Interviewer: The starting design is a 64-residue minibinder: MDVFDRLYRYMMRKGGPHANQARNFARYRDDRRKLFKLVRNALDFFRREDPEVGRLMEELLAEQ

Its target is the 16S rRNA methyltransferase RsmD from Erysipelothrix: MRVVAGRFGSRPIKTLKGDTTRPTTDKVRAAIFNRIGPFFNEGAMLDVFGGSGAMAIESISRGIERAVVFEKDVRAFSVIQDNIKTFGLESRIQLKKGDSMKLLETVSGSFEFVFLDPPYRYAQTLKIIKLIIKRDLVVDGGLIICETDKNYDLPDEIDGYSLDCVKDYGISKVRYYKKDK

Folding the sequences together gives this model.
């Protein structure tokens, strides 16, 4: 796995080995940023299921100022922490250990985009999205970006947000939700 | 036509990520410091995609 573009482009990102939840591929990550950027001047992002920290690191590489990352799994958390140190991003990425539902209740700030790539067959993805909306975590004009397996079903409309775009990548699907006007 | 307008028109004509980035540049047209910061951040990526875009970005940055 590698940073795709920006000031850290081509640099390797450490990942957990094994057959657990498949992380977002470099190709899918590139496609997401091609749509929402490709490059930024300012803003913050939230990564609700951190994994390797790749979305946050890519965001910073492309000009986002700050990121908040949640990760529950001890081993994944350590990998993210190592990546943050390797890239020198301790002052830009706030890494929080814990359950995403609990952390969403108390997280502060407003984000240009909130990214979710929940583990395979995570049962509460819709509840997570509803909580992000309830907490008003997304700036005006911002996005909730949700990657799931292609067969996972989610509504087109969620609590005043509507599906802006859906992109299929074979085994996964990325949904972009935007606040209704 | 100034350098920014030439860059913008060229990128909009190419479409896709180029058009998306051009719209983002335009948000900062009246803030030269922020515009140039964003152009510098994007330069290596777009120069590799199309040397003409890179040349126009470098021409814009040279106007400081």
């Amino acid at each position: 796995m590698r940073v795709v573009a920006g000031r850290f482009g081509s640099r390797p990102i450490k990942t957990l080995k094994g057959d657990t939840t498949r992380p977002t591929t470099d190709k899918v990550r590139a496609a997401i940023f091609n749509r929402i950027g490709p490059f930024f001047n300012e803003g913050a992002m939230l990564d609700v299921f951190g994994g390797s920290g790749a979305m946050a690191i890519e965001s910073i590489s492309r000009g986002i100022e700050r990121a908040v990352v949640f990760e529950k799994d001890v081993r994944a958390f350590s990998v993210i922490q190592d990546n943050i140190k390797t890239f020198g991003l301790e002052s830009r990425i706030q890494l929080k250990k814990g359950d995403s539902m609990k952390l969403l209740e108390t997280v502060s700030g407003s984000f240009e985009f909130v990214f979710l790539d929940p583990p395979y067959r995570y049962a509460q993805t819709l509840k997570i999205i509803k909580l992000i909306i309830k907490r008003d975590l997304v700036v005006d004009g911002g996005l909730i970006i949700c990657e799931t397996d292609k067969n996972y079903d989610l509504p087109d409309e969620i609590d005043g947000y509507s599906l802006d775009c859906v992109k299929d990548y074979g085994i996964s699907k990325v949904r972009y939700y935007k606040k209704d006007k | 036509m100034d350098v920014f307008d030439r860059l913008y028109r060229y990128m909009m004509r190419k479409g896709g990520p180029h058009a998306n980035q051009a719209r983002n540049f335009a948000r900062y047209r009246d803030d030269r410091r922020k515009l140039f910061k964003l152009v510098r951040n994007a330069l290596d990526f777009f120069r590799r995609e199309d040397p003409e875009v890179g040349r126009l970005m470098e021409e814009l940055l040279a106007e400081q």

How do they sit together?

Designer: Binder helices 2 and 3 lie against a target loop. The binder's Q21, L38, A42, F45 and F46 surround target F39, while its Y28 and K34 reach target N41 and E42. All structures and binding outcomes here are computed, with no measurements behind them.

Interviewer: What comes of Q21->Y, K34->R, L35->S and F45->R in the binder?

Designer: It is predicted to bind far worse, with no reliable pose. Q21 normally hydrogen-bonds to the backbone of target F39, and F45 rests against that residue. A bulky ring and a charge may suit these places poorly, though the substitutions cannot be judged separately.

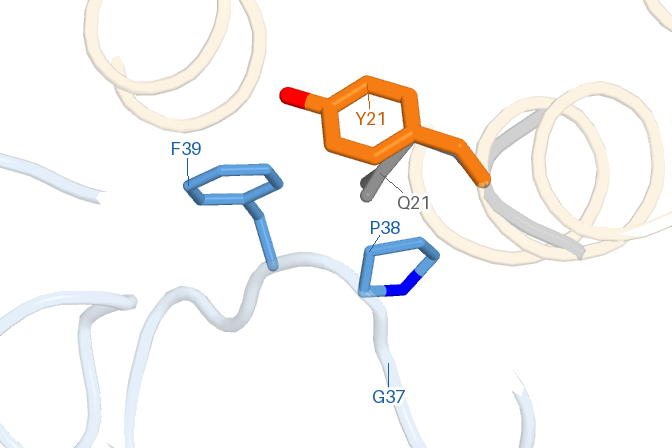
Q21->Y overlaid on the earlier pose near target G37, P38 and F39, with the old side chain gray, the new one orange and target residues blue. In every panel, a dashed line is a polar contact in that particular model; the text goes by what most predictions agree on, which may be fewer bonds.

Interviewer: And N24->F, Y28->R, N41->E and F45->M?

Designer: That is a much poorer predicted binder. F24 trades a hydrogen bond to target F39 for packing on G37 and F40. Binder E41 loses its bond to target F40's backbone, and binder F46 leaves F39. R28 forms a salt bridge with target E42 and M45 still touches F39, apparently without compensating.

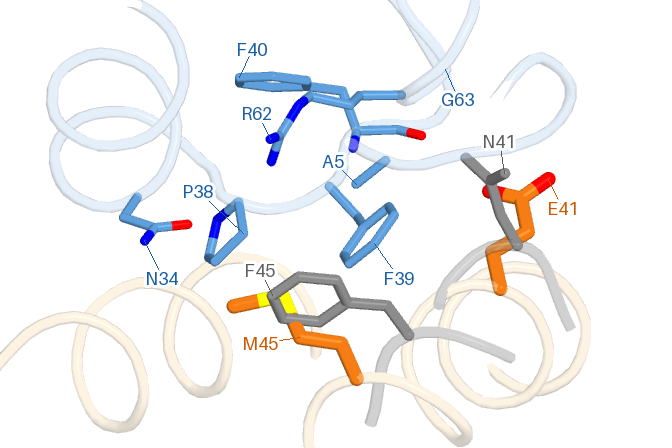
F45->M and N41->E near target P38, F39, F40 and R62.

Interviewer: Suppose the step is Q21->W, Y28->K, N41->Y and F45->D?

Designer: Expect a far weaker binder, with no dependable placement. All the replaced residues contact the target loop, and aspartate at 45 would put a charge beside target F39, a plausible cost.

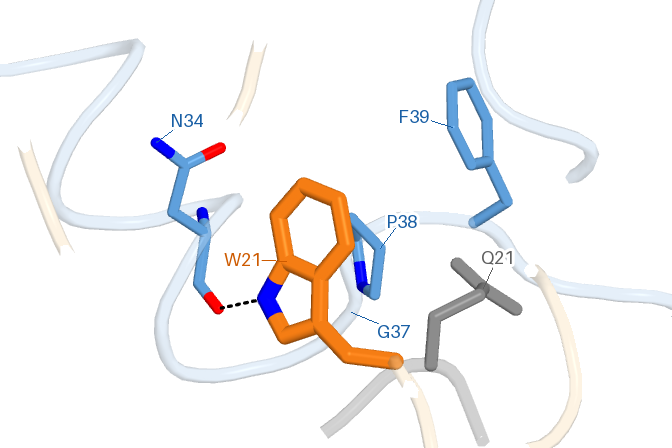
Q21->W near target G37, P38 and F39.

Interviewer: What about Q21->E, K34->T, A42->L and F46->Q?

Designer: Predicted binding is much worse, and the pose is uncertain. Threonine cannot reproduce K34's salt bridge to target E42. Around target F39, leucine may crowd alanine's spot, while glutamine removes an aromatic partner.

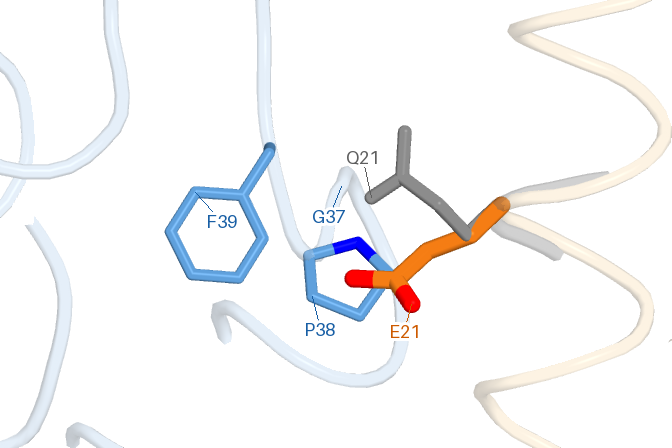
Q21->E overlaid on the earlier pose near target P38 and F39.

Interviewer: How does P17->V fare, in helix 2?

Designer: It is predicted to bind better and becomes the working design. Proline touches target N34; valine keeps that contact and adds target P38, suggesting that its branched, nonpolar side chain covers this edge more fully. Binder Y28 also gains a hydrogen bond to target N41.

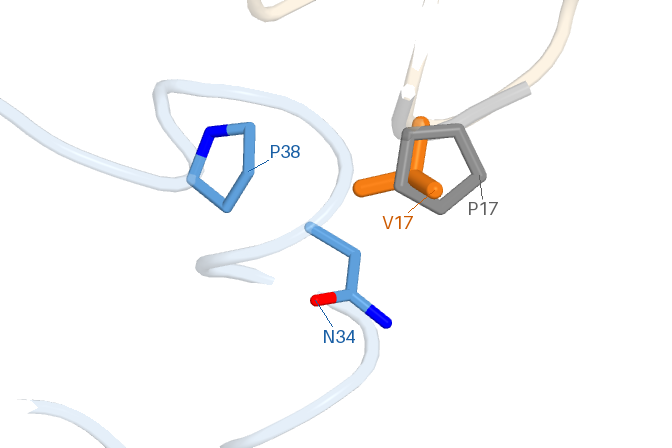
P17->V beside target N34 and P38.

Interviewer: What do N20->R, L35->Q, K37->T and F46->W do to it?

Designer: They give a far poorer predicted binder that finds no convincing pose. In the working design, N20 and K37 hydrogen-bond to the backbone of target N34 and N41 respectively, and F46 lies against target P38 and F39. Different lengths and bulk could upset any of these fits.

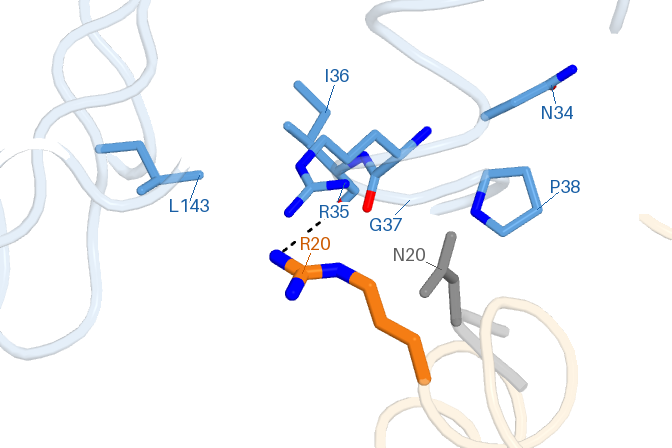
N20->R near target N34, R35 and I36.

Interviewer: And Q21->K with K37->E?

Designer: The pair is expected to make a much weaker binder, without a trustworthy pose. Both original side chains bond to the target's backbone, at F39 and N41. Lysine lacks glutamine's amide, and glutamate cannot donate a hydrogen bond as lysine does, so either might matter.

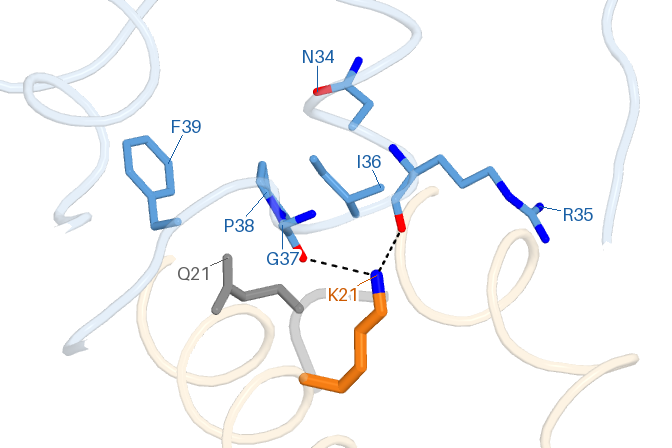
Q21->K near target G37, P38 and F39.

Interviewer: What happens with K34->R and F45->L, both in helix 3?

Designer: The design is predicted to bind far worse. R34 keeps the salt bridge to target E42, though not the packing, and L45 still touches target F39. Binder Y28 and K37 lose their hydrogen bonds to target N41. Preserving charge and hydrophobicity seems insufficient when shapes change.

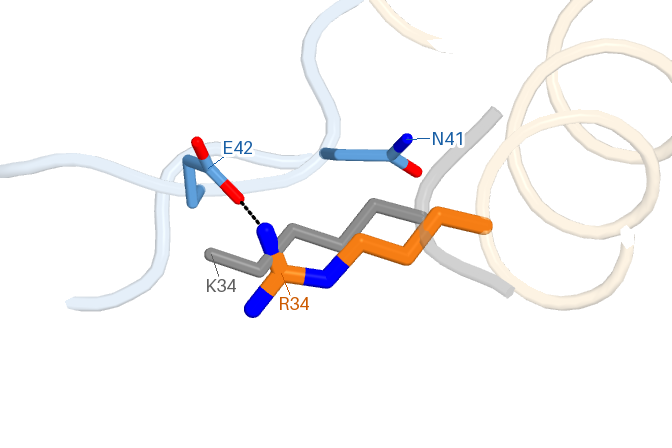
K34->R beside target N41 and E42.

Interviewer: How about N24->D, Y28->Q, K37->L and F46->V?

Designer: A much weaker binder is expected, and its position is unresolved. The original residues at 24, 28 and 37 all hydrogen-bond to the target loop. Leucine's side chain cannot do that, and valine offers target P38 and F39 less surface than phenylalanine.

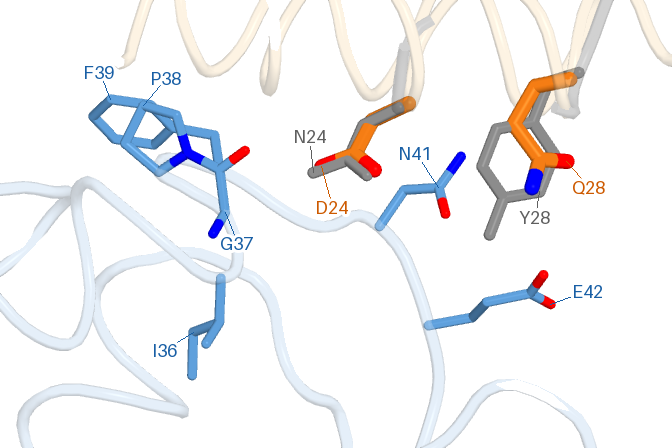
N24->D and Y28->Q overlaid on the earlier pose near target F39, N41 and E42.

Interviewer: What follows from N24->R and A42->P?

Designer: This is a poorer predicted binder. Position 24 moves its backbone hydrogen bond from target F39 to I36 and adds packing on G37 and F40. Binder P42 still touches target F39. The contacts don't explain the decline, though proline may strain helix 3.

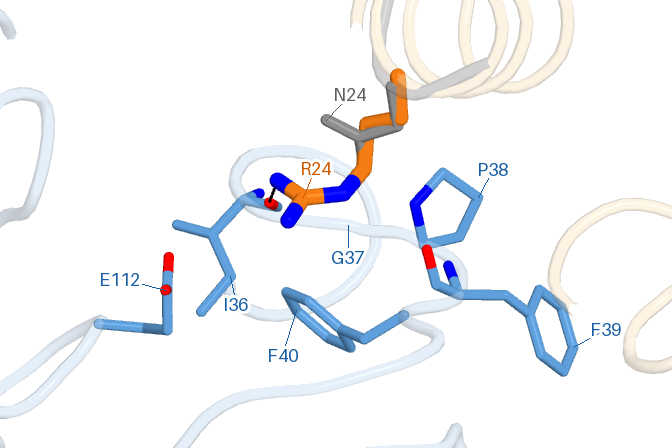
N24->R near target I36, G37, F39 and F40.

Interviewer: And M12->L, V17->N, Q21->R and E49->Q?

Designer: Together they are predicted to bind much worse, with no clear pose. Positions 12 and 49 have no lasting target contact beforehand, so suspicion falls on V17 and Q21, which both pack against target P38.

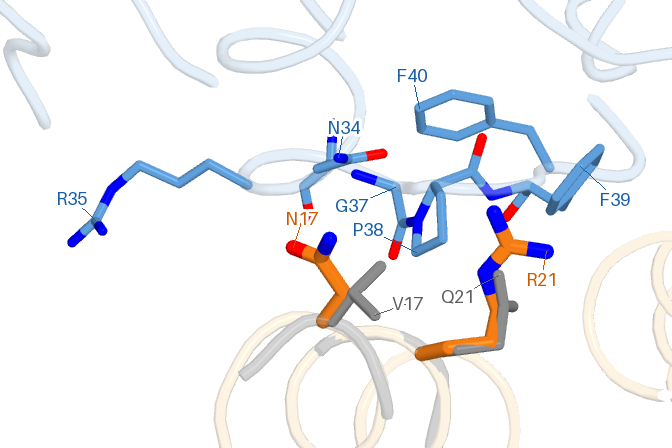
Q21->R and V17->N overlaid on the earlier pose near target N34, P38 and F39.

Interviewer: What does R27->A do in helix 2?

Designer: It is expected to be a weaker binder. Arginine's salt bridge to target E112 disappears, and alanine makes no lasting contact. Binder Y28 and K37 also lose hydrogen bonds to target N41, so R27 may help steady its neighbours.

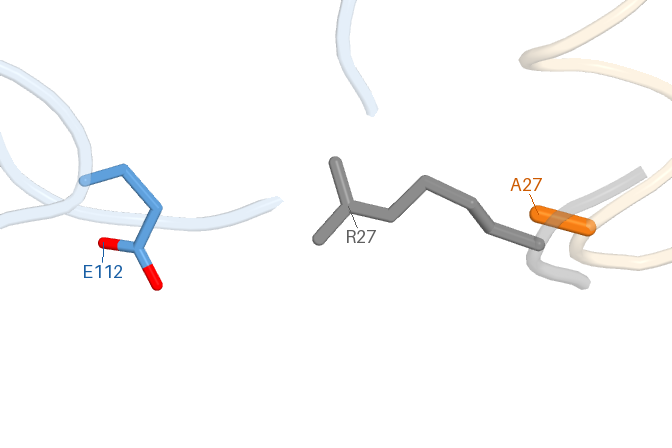
R27->A beside target E112.

Interviewer: How do N24->Q and N41->L turn out?

Designer: They make a better predicted binder, and both enter the working design. Q24 bonds to the backbone of target I36 instead of F39 and touches G37. L41 exchanges a bond to target F40's backbone for packing on F39 and R62, while binder Y28 and K37 lose their bonds to target N41. Added nonpolar contact may outweigh those losses, but neither substitution is tested alone.

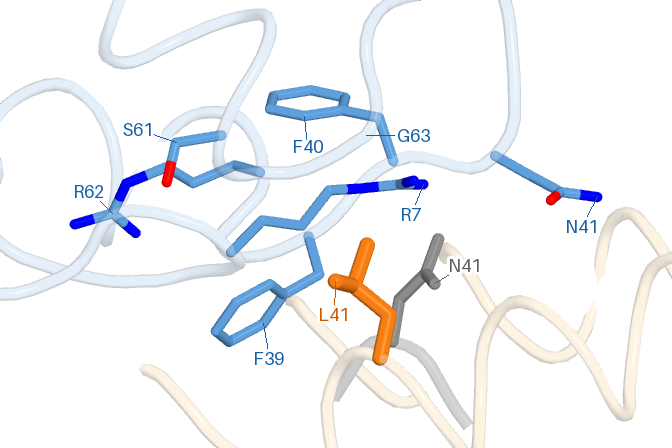
N41->L near target F39, F40 and R62.

Interviewer: What about D2->S, R32->P, E49->L and E59->A?

Designer: That version is predicted to bind better, so all four carry forward. None of these positions holds a steady target contact before or after, although binder F45 regains packing on target A5. The cause is unclear; removing charges or adjusting the fold might act indirectly.

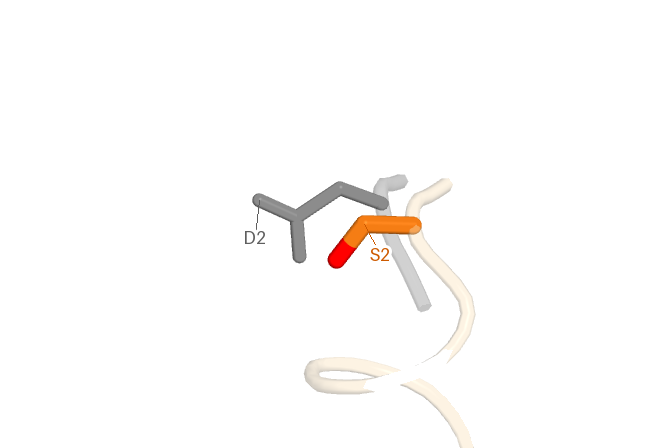
D2->S, with no target residue close enough to draw.

Interviewer: And N20->M, R27->N, L38->F and A42->S?

Designer: The result is a far poorer predicted binder. M20 packs on target R35 and I36 but gives up asparagine's backbone bonds to N34 and R35. N27 loses what is now only a marginal contact, while F38 and S42 keep their partners. Binder K34's salt bridge also goes, and new backbone bonds from Q24 apparently fall short of making up for it all.

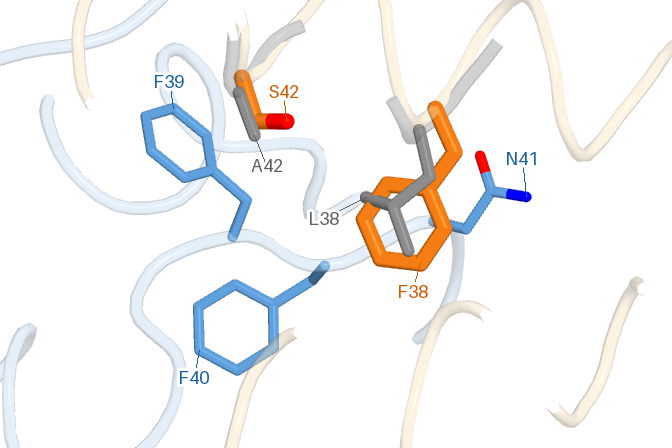
L38->F and A42->S near target F39, F40 and N41.

Interviewer: Suppose we take Y28->K, L38->T, L41->Y and A42->V?

Designer: Predicted binding is far worse, and no pose is credible. Positions 38, 41 and 42 all pack against target F39, so resizing them together probably spoils the fit. Tyrosine's contact with target N41 and E42 is also at stake.

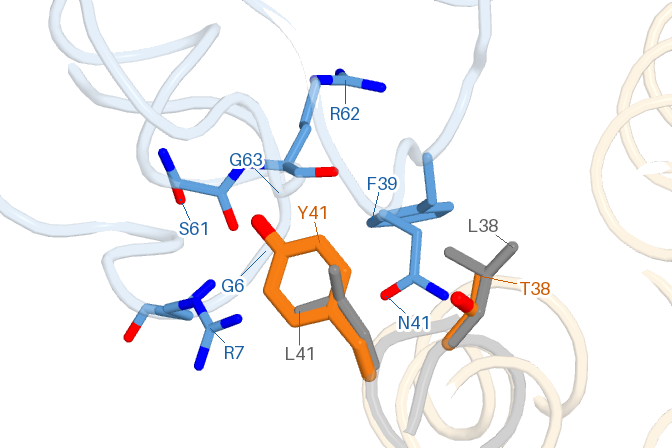
L41->Y and L38->T overlaid on the earlier pose near target F39, N41 and R62.

Interviewer: What comes of Y28->T and L41->Q?

Designer: That is expected to be a weaker binder. The shorter T28 touches target N41 but no longer reaches E42. Q41 only grazes the target where leucine packs on F39 and R62, and binder K34's backbone loses its bond to target N41. Both substitutions seem to loosen the fit.

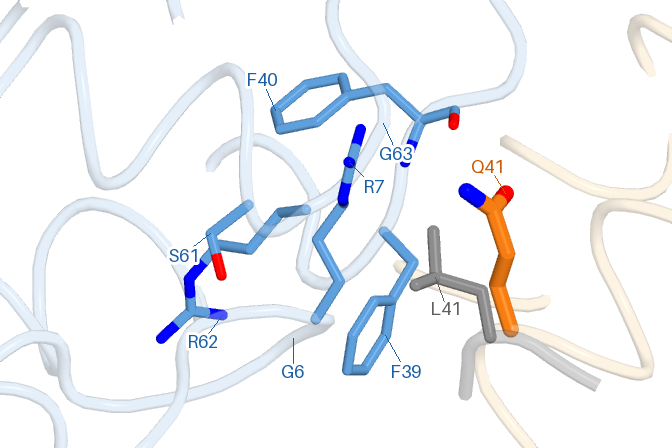
L41->Q near target F39, F40, R62 and G63.

Interviewer: Which design comes out best overall?

Designer: The one carrying D2->S, P17->V, N24->Q, R32->P, N41->L, E49->L and E59->A. It is predicted to bind far better than the start, with a confidently modelled interface. Its sequence is: MSVFDRLYRYMMRKGGVHANQARQFARYRDDPRKLFKLVRLALDFFRRLDPEVGRLMEALLAEQ

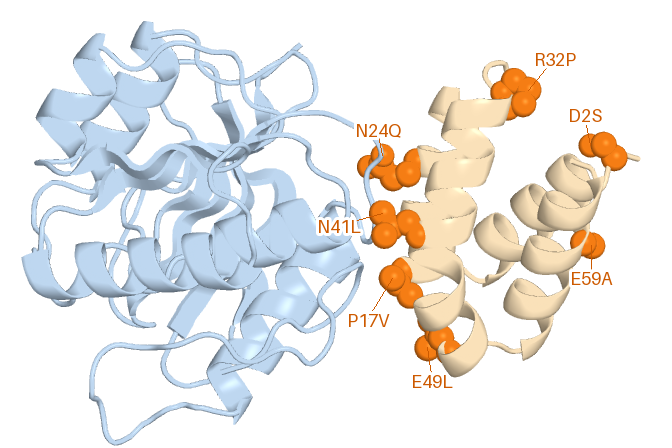
The whole final complex, with the target pale blue, the binder pale orange and substituted side chains as orange spheres.

Interviewer: So what does this target want?

Designer: The predictions favor a nonpolar cradle for target F39, made of binder L38, L41, a small A42 and the aromatic F45 and F46, with V17 covering target P38. They also favor amides at binder positions 20 and 21 for bonding to the target's backbone, and Y28 and K34 for engaging target N41 and E42. Glutamine at 24 accompanies a gain, though its own share is unknown.

They disfavor trimming R27 to alanine, and combinations that replace Q21, put charges or polar groups in the cradle, or reshape its side chains. Most of those warnings come from grouped substitutions, so the blame for any one residue remains uncertain.